# Varying a helical minibinder against a Cellvibrionales restriction endonuclease

The target is a restriction endonuclease from Cellvibrionales, possibly just one domain of it, and the binder is a 69-residue miniprotein. All structures and binding effects here are model predictions, so experiments might show otherwise.

Target sequence: MGFSREKNLIIYIQDSYKSSPEWRKVKVIINKFAEFLSDSKVEKQIAELHVPGASSQKIEGVITPFAEMLGFSSQANDLFRKYKVTKLRPDYYLKLSKTGIIIEVERGQTSQNNAALKDLWKVHICEEAHYLFLFVPMELKQNKTNPNKIGGKPFNETVNRLSTFFEKENYTNVRGLAIFGY

Starting binder: QSERERRREALEEEYDREQAELTARYYLEKERLKASGRASREARSALERKYDREFERSKARFRRLRRRQ

A model of the two together, with the target as the first chain:
């Protein structure tokens, strides 16, 4: 069951972890990212970078220094070493006592390429992390000619796709999911 | 593709990188100020004004260089 503190944040947490000390730590970090994204200068900068054709690397350039200040690593290449499948490296990882948080930053092709489902699957199979923070755009613009025309709503589409995994306890090994809209 | 187009694209990428760096530096200083326990209203306002100036300087420089292209 999801809940929201803001129009651009949806949080899912499995019932068995809602009262855990582990979840209390994760909530603090969620709140810090929510405050970061709501800062007026951060919002303005992200809006200026989020244009048609822009890469996720530009958005990551804003997020990386803040994530690293909180202790996340952008170079966690070993989380999936027992799997021979490539492209499983997360964008960011933070180790907690007995678990961790994976962060994935996605662009507007999230719903077209099923990237959010892949991101959830990566955390589902991960032995060292059971929390996913997923950053997706609130809206996409169609093209540079009509920059204010909305071409899609990846945040809403992502919520719709991932919510079903939290309708019942233990449909997934992912203990908690925070979806941040930018 | 013309050399002018390449120079314009490089200029825009430099500007975007500079803006992202300023944003990150702003927020880190804001968080450090909060953690210090000495975040008076005047100190917070001074920080906001400092970065307002930095963002405007970066933007003004970009506009000047773009016009030369």
């Amino acid at each position: 069951m999801g809940f929201s503190r803001e129009k651009n944040l949806i949080i899912y947490i499995q019932d068995s972890y809602k009262s855990s000390p582990e979840w209390r730590k994760v909530k603090v970090i969620i709140n810090k990212f929510a405050e970061f994204l709501s800062d007026s200068k951060v919002e303005k900068q992200i809006a200026e970078l989020h244009v048609p054709g822009a890469s996720s690397q530009k958005i990551e350039g804003v997020i990386t220094p803040f994530a690293e200040m909180l202790g996340f690593s952008s170079q966690a290449n070993d989380l999936f070493r027992k799997y021979k499948v490539t492209k499983l490296r997360p964008d960011y990882y933070l180790k907690l006592s007995k678990t961790g948080i994976i962060i994935e930053v996605e662009r507007g092709q999230t719903s077209q390429n099923n990237a959010a489902l892949k991101d959830l699957w990566k955390v589902h199979i991960c032995e060292e992390a059971h929390y996913l923070f997923l950053f997706v755009p609130m809206e996409l613009k169609q093209n540079k000619t009509n920059p204010n025309k909305i071409g899609g709503k990846p945040f809403n589409e992502t919520v719709n796709r991932l919510s079903t995994f939290f309708e019942k306890e233990n449909y997934t090994n992912v203990r908690g999911l925070a979806i941040f809209g930018y | 593709q013309s050399e002018r187009e390449r120079r314009r694209e490089a200029l825009e990428e430099e500007y975007d990188r500079e803006q992202a760096e300023l944003t990150a530096r702003y927020y880190l200083e804001k968080e450090r100020l909060k953690a210090s326990g000495r975040a008076s209203r005047e100190a917070r306002s001074a920080l906001e004004r400092k970065y307002d100036r930095e963002f405007e300087r970066s933007k003004a420089r970009f506009r000047r260089l773009r016009r030369r292209q």

The binder's first helix lies across a mostly helical face of the target. Its A20, T23, A24, Y27, L28 and E31 cover a largely nonpolar patch formed by the target's F36, V42, G61, V62, P65, F66 and M69. Toward one end, binder D16 pairs with target K58. Toward the other, binder Y26 and K30 engage target D39, and binder K34 pairs with target E35. From the second helix, binder E48 and D52 form salt bridges with target K41.

Every change is made in the binder. Each variant is built on the incumbent, the best design so far, and compared with it.

## 1. Y27L/L28D

Y27 hydrogen-bonds to the backbone of target F36 and rests against F36, D39, V42 and F66. L28 contacts target P65 and M69.

Within the binder, the Y27L/L28D change greatly decreases predicted affinity for the target. No reliable pose emerges, and the starting design stays. A carboxylate on a nonpolar patch is probably costly, and leucine may also lack the reach that position 27 needs.

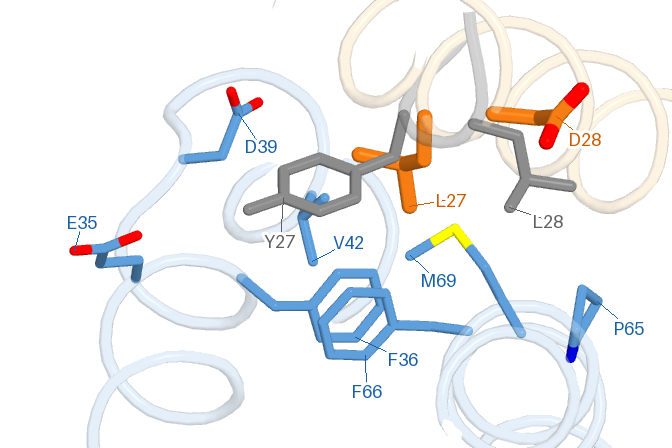
Y27L/L28D laid onto the earlier pose, with old side chains gray, new ones orange and target residues, including F36, P65, F66 and M69, blue. Each close-up shows one of several predicted models, with close polar atoms joined by dashes; the description keeps to bonds found in a majority of the models.

## 2. Y26H/E31G/F55Q

Y26 hydrogen-bonds to target D39 and lies against D39 and K41. E31 contacts target M69, while F55 only grazes target K41 and Q45.

In a word, the prediction for Y26H/E31G/F55Q is worse, and by a wide margin. The variant cannot be placed with confidence and is dropped. Histidine may be too short to replace the tyrosine, and glycine tends to weaken a helix, but the effects cannot be separated.

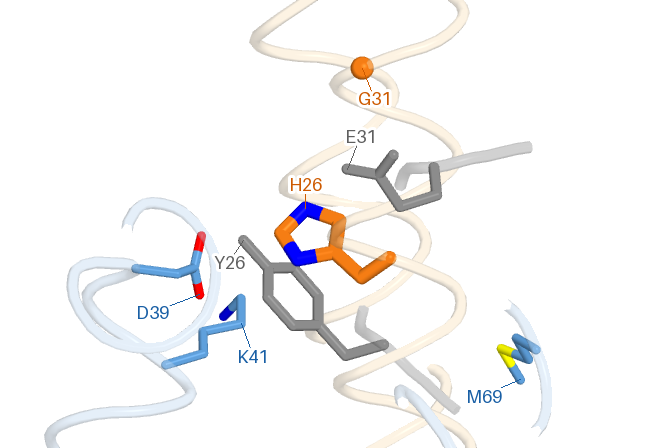
Y26H and E31G with target D39, K41 and M69.

## 3. E31L/E48S

E31 holds a charged side chain against target M69. Binder E48 forms a salt bridge with target K41.

Predicted effect on affinity, E31L/E48S: strongly beneficial. L31 contacts target F66 as well as M69, and S48 hydrogen-bonds to K41. Binder K34 loses its salt bridge to target E35, while binder K59 no longer sits near the like-charged target K44. Leucine plausibly suits this greasy surface better than glutamate, though either change could contribute. Both enter the new incumbent.

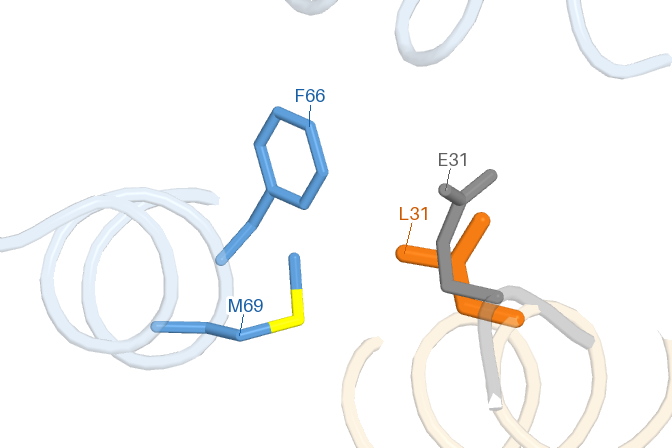
E31L beside target F66 and M69.

## 4. Y26Q/D52Y

Y26 contacts target D39 and K41, with a hydrogen bond to D39. D52 supplies the remaining salt bridge to K41.

So, Y26Q/D52Y versus the incumbent: the variant is predicted to bind much more weakly. It yields no trustworthy pose and is set aside. Losing both the ring and the negative charge beside K41 may undo this edge of the interface.

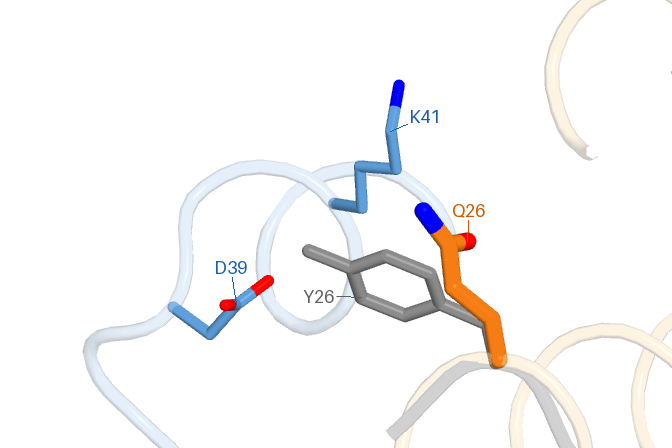
Y26Q superimposed on the earlier pose, with target D39 and K41.

## 5. A24P/L31P/F55W

A24 sits against target P65, L31 against F66 and M69, and F55 against Q45.

A24P/L31P/F55W — predicted call: far worse. With no dependable pose, the incumbent stands. Proline cannot donate a backbone hydrogen bond, so two of them probably distort the main binding helix and obscure any effect of the tryptophan.

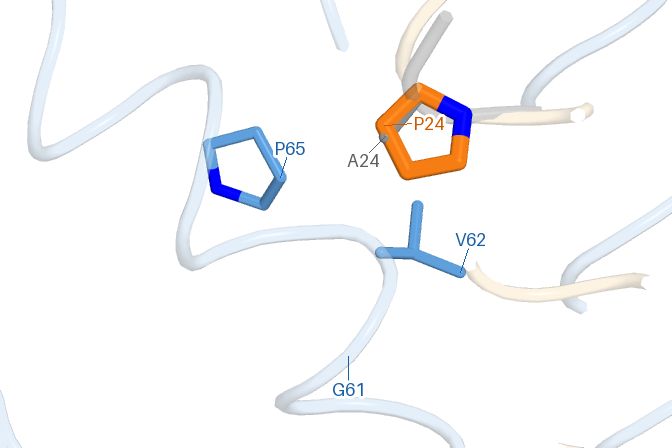
A24P overlaid on the earlier pose near target G61, V62 and P65.

## 6. Y26R/L31Y

Y26 lies over target D39 and K41, and L31 covers target F66 and M69.

The Y26R/L31Y change sharply decreases the binder's computed affinity. Its placement is uncertain, and neither change is kept. Arginine could in principle pair with D39, but it would also bring positive charge near K41. Tyrosine may be too bulky for the leucine's space.

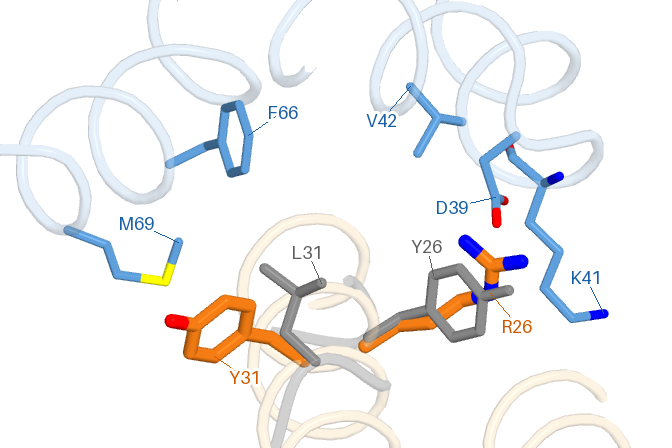
Y26R/L31Y laid onto the earlier pose among target D39, K41, F66 and M69.

## 7. S48V/F55E

S48 hydrogen-bonds to target K41, and F55 leans on target Q45.

Summed up in a word, S48V/F55E is predicted to be worse. E55 gains a salt bridge to K41, but V48 cannot make the serine's hydrogen bond and hardly meets the lysine. Binder T23 loses target V62, Y27 loses target V42, and binder K59 again approaches target K44. The new ion pair apparently fails to cover these losses, so the incumbent stays.

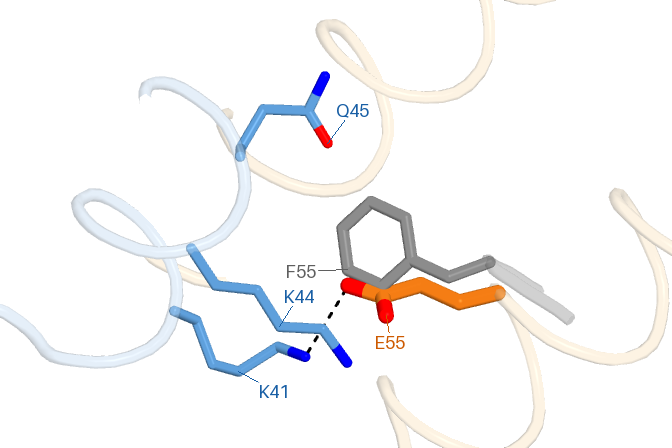
F55E with target K41, K44 and Q45.

## 8. D16E/D52Y

D16 contacts target L49 and forms a salt bridge with K58. D52 pairs with target K41.

Expected effect on affinity, D16E/D52Y: severely detrimental. No convincing pose is found, and the variant is discarded. D16E preserves the charge, so suspicion falls more on D52Y, which also appears in variant 4.

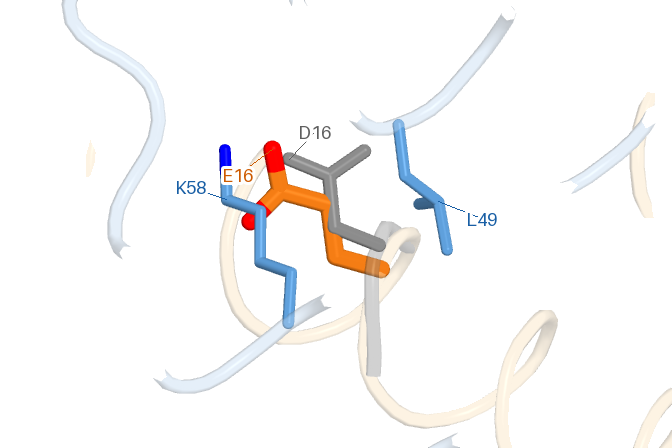
D16E superimposed on the earlier pose beside target L49 and K58.

## 9. D16R/Q19N

D16 sits against target L49 and K58. Q19 just brushes the target's Q45, E48 and L49.

Against the incumbent, D16R/Q19N is predicted to bind far more weakly. The complex is too uncertain to read, and nothing carries forward. Repulsion between arginine and K58 is a reasonable guess, although Q19N may contribute.

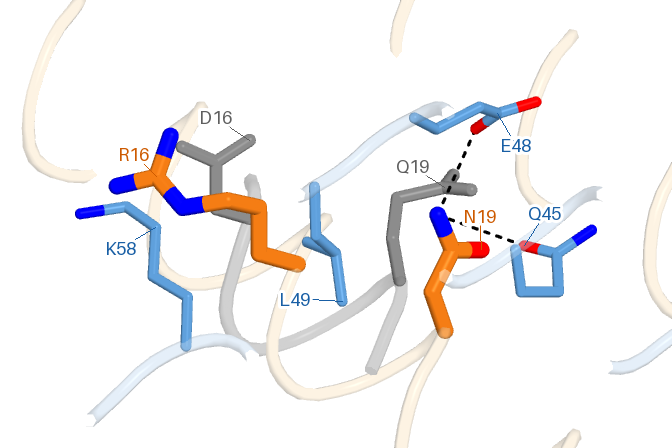
D16R/Q19N with target Q45, E48, L49 and K58.

## 10. D52N/K59E

D52 forms its salt bridge with target K41, while K59 has only a glancing contact with target E48.

D52N/K59E — computed call: much worse. The variant has no settled pose and is dropped. Asparagine keeps roughly the shape of aspartate without its charge, hinting that the charge matters. E59 might also repel target E48.

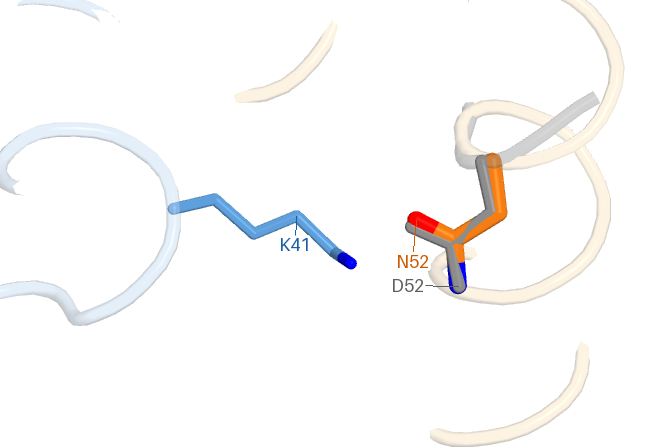
D52N overlaid on the earlier pose next to target K41.

## 11. A20S/T23I

A20 contacts target G61 and V62. T23 contacts target V42, Q45 and V62.

The A20S/T23I change leaves predicted affinity essentially unaltered. S20 hydrogen-bonds to the G61 backbone, and I23 reaches F36 while keeping V42 and Q45. Binder S48 gains a backbone hydrogen bond to target K41, but packing is lost between binder D16, Y27 and L28 and target K58, V42 and M69, respectively. Gains and losses seem to cancel, and the incumbent remains.

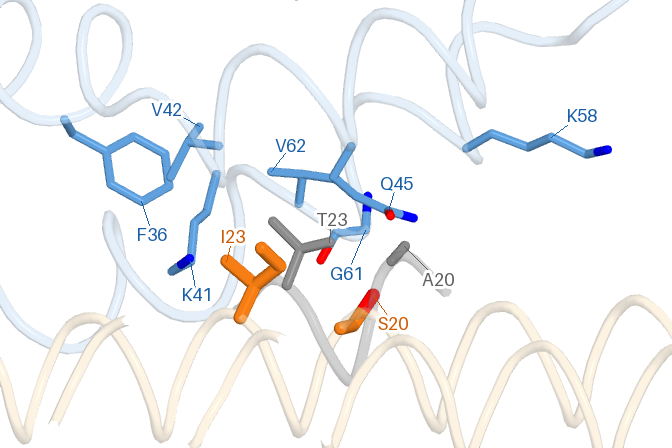
A20S/T23I with target F36, V42, Q45, G61 and V62.

## 12. L28F/S48Y/D52N

L28 rests on target M69. S48 and D52 hold target K41 through a hydrogen bond and a salt bridge.

The one-word prediction for L28F/S48Y/D52N is worse, drastically so. No credible pose results, and the changes are not kept. Altering both polar partners of K41 could be enough to explain this, so little can be concluded about phenylalanine at 28.

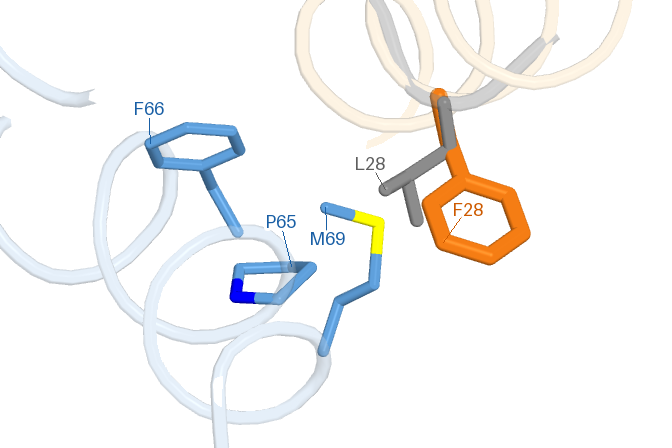
L28F laid onto the earlier pose near target P65, F66 and M69.

## 13. A20Y/T23I/L31M

A20 faces target G61 and V62, T23 meets V42, Q45 and V62, and L31 covers F66 and M69.

Effect on affinity, A20Y/T23I/L31M: little or none expected. Y20 extends to target L49 and K58 and hydrogen-bonds to the K58 backbone, while binder D16 loses its packing on both. I23 trades target V42 for F36, and M31 keeps only M69. The tyrosine seems to take over a neighbor's contacts more than it adds to them. The incumbent is retained.

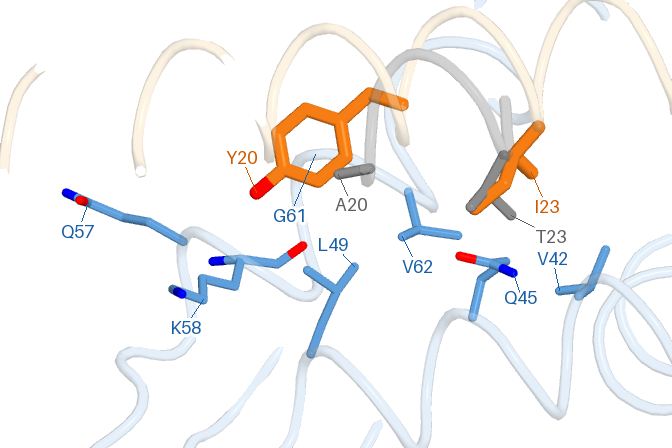
A20Y/T23I with target V42, Q45, L49, K58, G61 and V62.

## 14. D16L/E21Q

D16 contacts target L49 and K58 and forms a salt bridge with the latter. E21 has no lasting contact with the target.

So, D16L/E21Q versus the incumbent: the variant is predicted to bind more tightly. L16 lies against L49 and K58, while binder E13 takes over the salt bridge. Binder A24 gains target V62, and Q21 stays clear of the target. Leucine probably suits L49 and the lysine's hydrocarbon stem, though an indirect effect of E21Q is possible. Both changes carry forward.

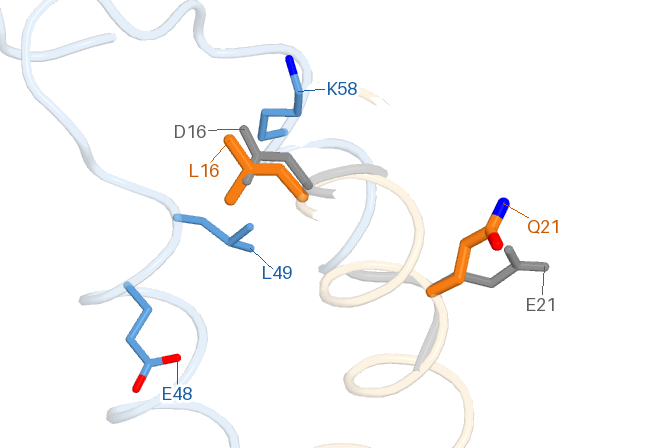
D16L/E21Q with target E48, L49 and K58.

## 15. Q1M/Y27M/Y51H

Neither Q1 nor Y51 consistently touches the target. Y27 hydrogen-bonds to the target F36 backbone and contacts F36, D39, V42 and F66.

Q1M/Y27M/Y51H — predicted call: no real difference. M27 keeps the tyrosine's packing partners without its hydrogen bond, H51 meets target K41, and M1 remains away from the interface. The pose shifts, bringing binder A20 and Q21 onto target P65 and breaking the bridge from binder E13 to target K58. The tyrosine hydroxyl appears dispensable, but the incumbent stays.

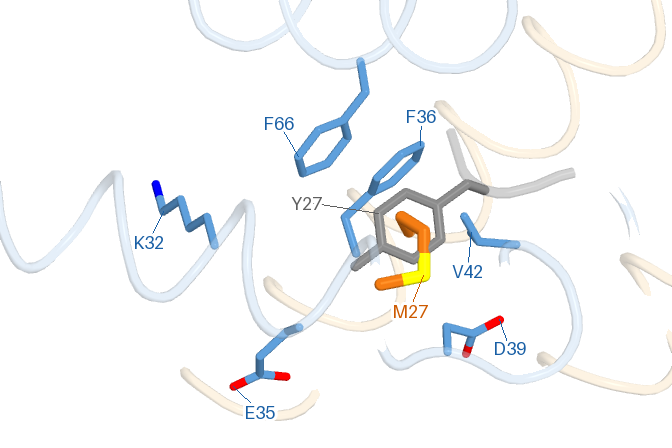
Y27M among target E35, F36, D39, V42 and F66.

## 16. R17A/Y27M/L28M

R17 makes no sustained target contact. Y27 occupies its site by target F36, D39, V42 and F66, and L28 rests on target P65 and M69.

Within the binder, the R17A/Y27M/L28M change increases predicted affinity. M27 adds target E35 to the tyrosine's packing partners, M28 contacts F66, M69 and L70, and A17 stays out of contact. The pose shifts here too: binder A20 and Q21 meet target P65, T23 hydrogen-bonds to target Q45, and E13 loses target K58.

Because the previous variant also carries Y27M and only ties, the longer reach of M28 is an appealing explanation, though it is not isolated. All three changes join the incumbent.

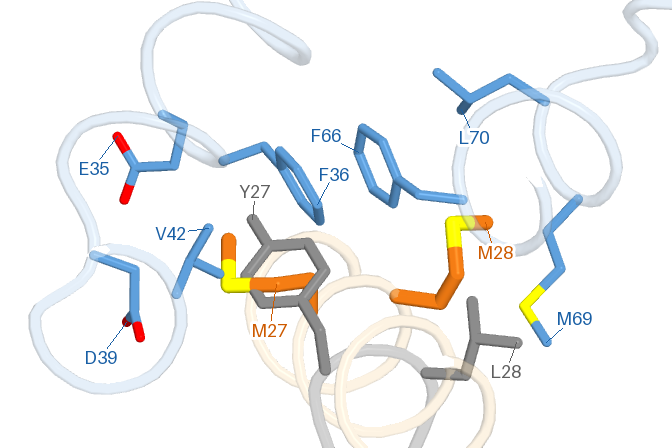
Y27M/L28M with target E35, F36, V42, F66, M69 and L70.

## 17. Q19M/A24V

Q19 skims target Q45. A24 now nestles against target P65, F66 and M69.

In a word, Q19M/A24V is predicted to be worse, by a large margin. M19 still only skims Q45, and V24 loses F66. Binder A20 and Q21 leave target P65, and R25 leaves target M69, while F55 gains target K41 and K59 pairs with target E48. The branched valine probably props the helix away from the surface. The incumbent stands.

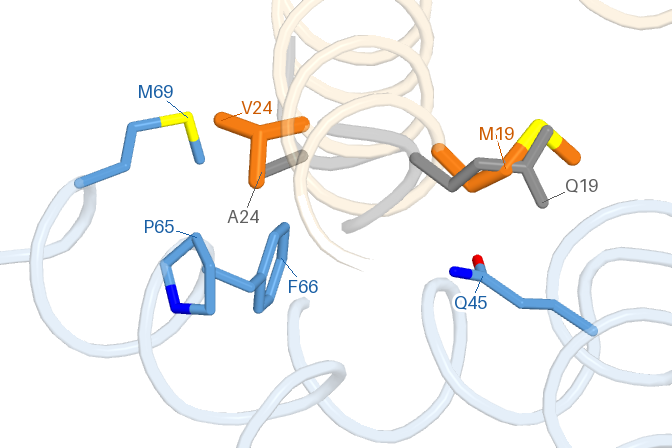
Q19M/A24V with target Q45, P65, F66 and M69.

## 18. M27F/L31M

M27 contacts target E35, F36, D39, V42 and F66. L31 now lies against target K32, E35 and F66.

Predicted effect on affinity, M27F/L31M: detrimental. F27 loses V42, and M31 retains only a faint touch on E35. Binder Y26 loses its hydrogen bond and packing with target D39, and R25 loses target M69. An aromatic residue fits position 27 in the earlier pose, so the ring may suit only the shifted arrangement poorly, or L31M may be responsible. Neither change is kept.

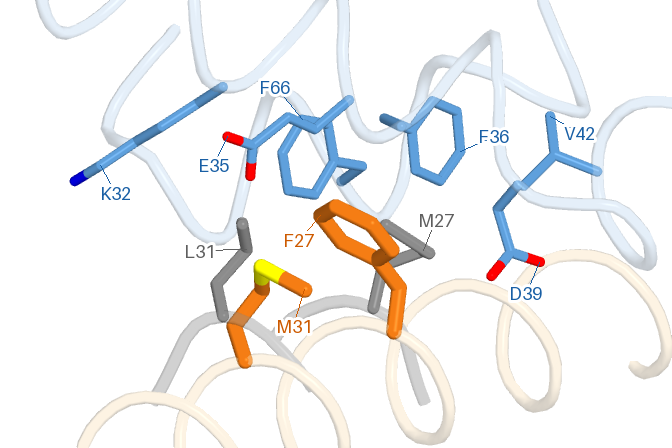
M27F/L31M with target K32, E35, F36, D39, V42 and F66.

## The resulting design

The best design overall is variant 16, which carries D16L/R17A/E21Q/Y27M/L28M/E31L/E48S. It is predicted to bind far better than the start, with a confidently modelled interface.

Final binder: QSERERRREALEEEYLAEQAQLTARYMMEKLRLKASGRASREARSALSRKYDREFERSKARFRRLRRRQ

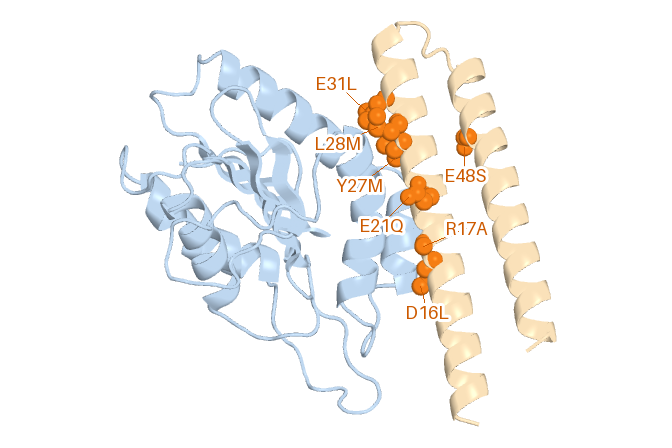
The whole final complex, with the target pale blue, the binder pale orange and side chains that differ from the start as orange spheres.

## What this target wants from a binder

The predictions favor an unbroken helix that lays nonpolar side chains across the target's F36, V42, P65, F66, M69 and L70. Flexible methionines at binder positions 27 and 28 and leucine at 31 cover this patch, with a small alanine at 24 apparently allowing close approach. Leucine at 16 suits target L49. Positions 20 and 23 tolerate other side chains, at least in the earlier pose, without a predicted gain.

Along the polar edge, the predictions favor binder Y26 and K30 against target D39, K34 against target E35, and S48 and D52 against target K41. Every variant replacing Y26 or D52 fares far worse, although each also carries other changes.

The predictions argue against proline or glycine in the binding helix, charge on the nonpolar patch, extra bulk at 24 and positive charge facing target K58. These lessons are inferred from combined changes. An added salt bridge or hydrogen bond brings no predicted gain in the variants where nearby packing is lost.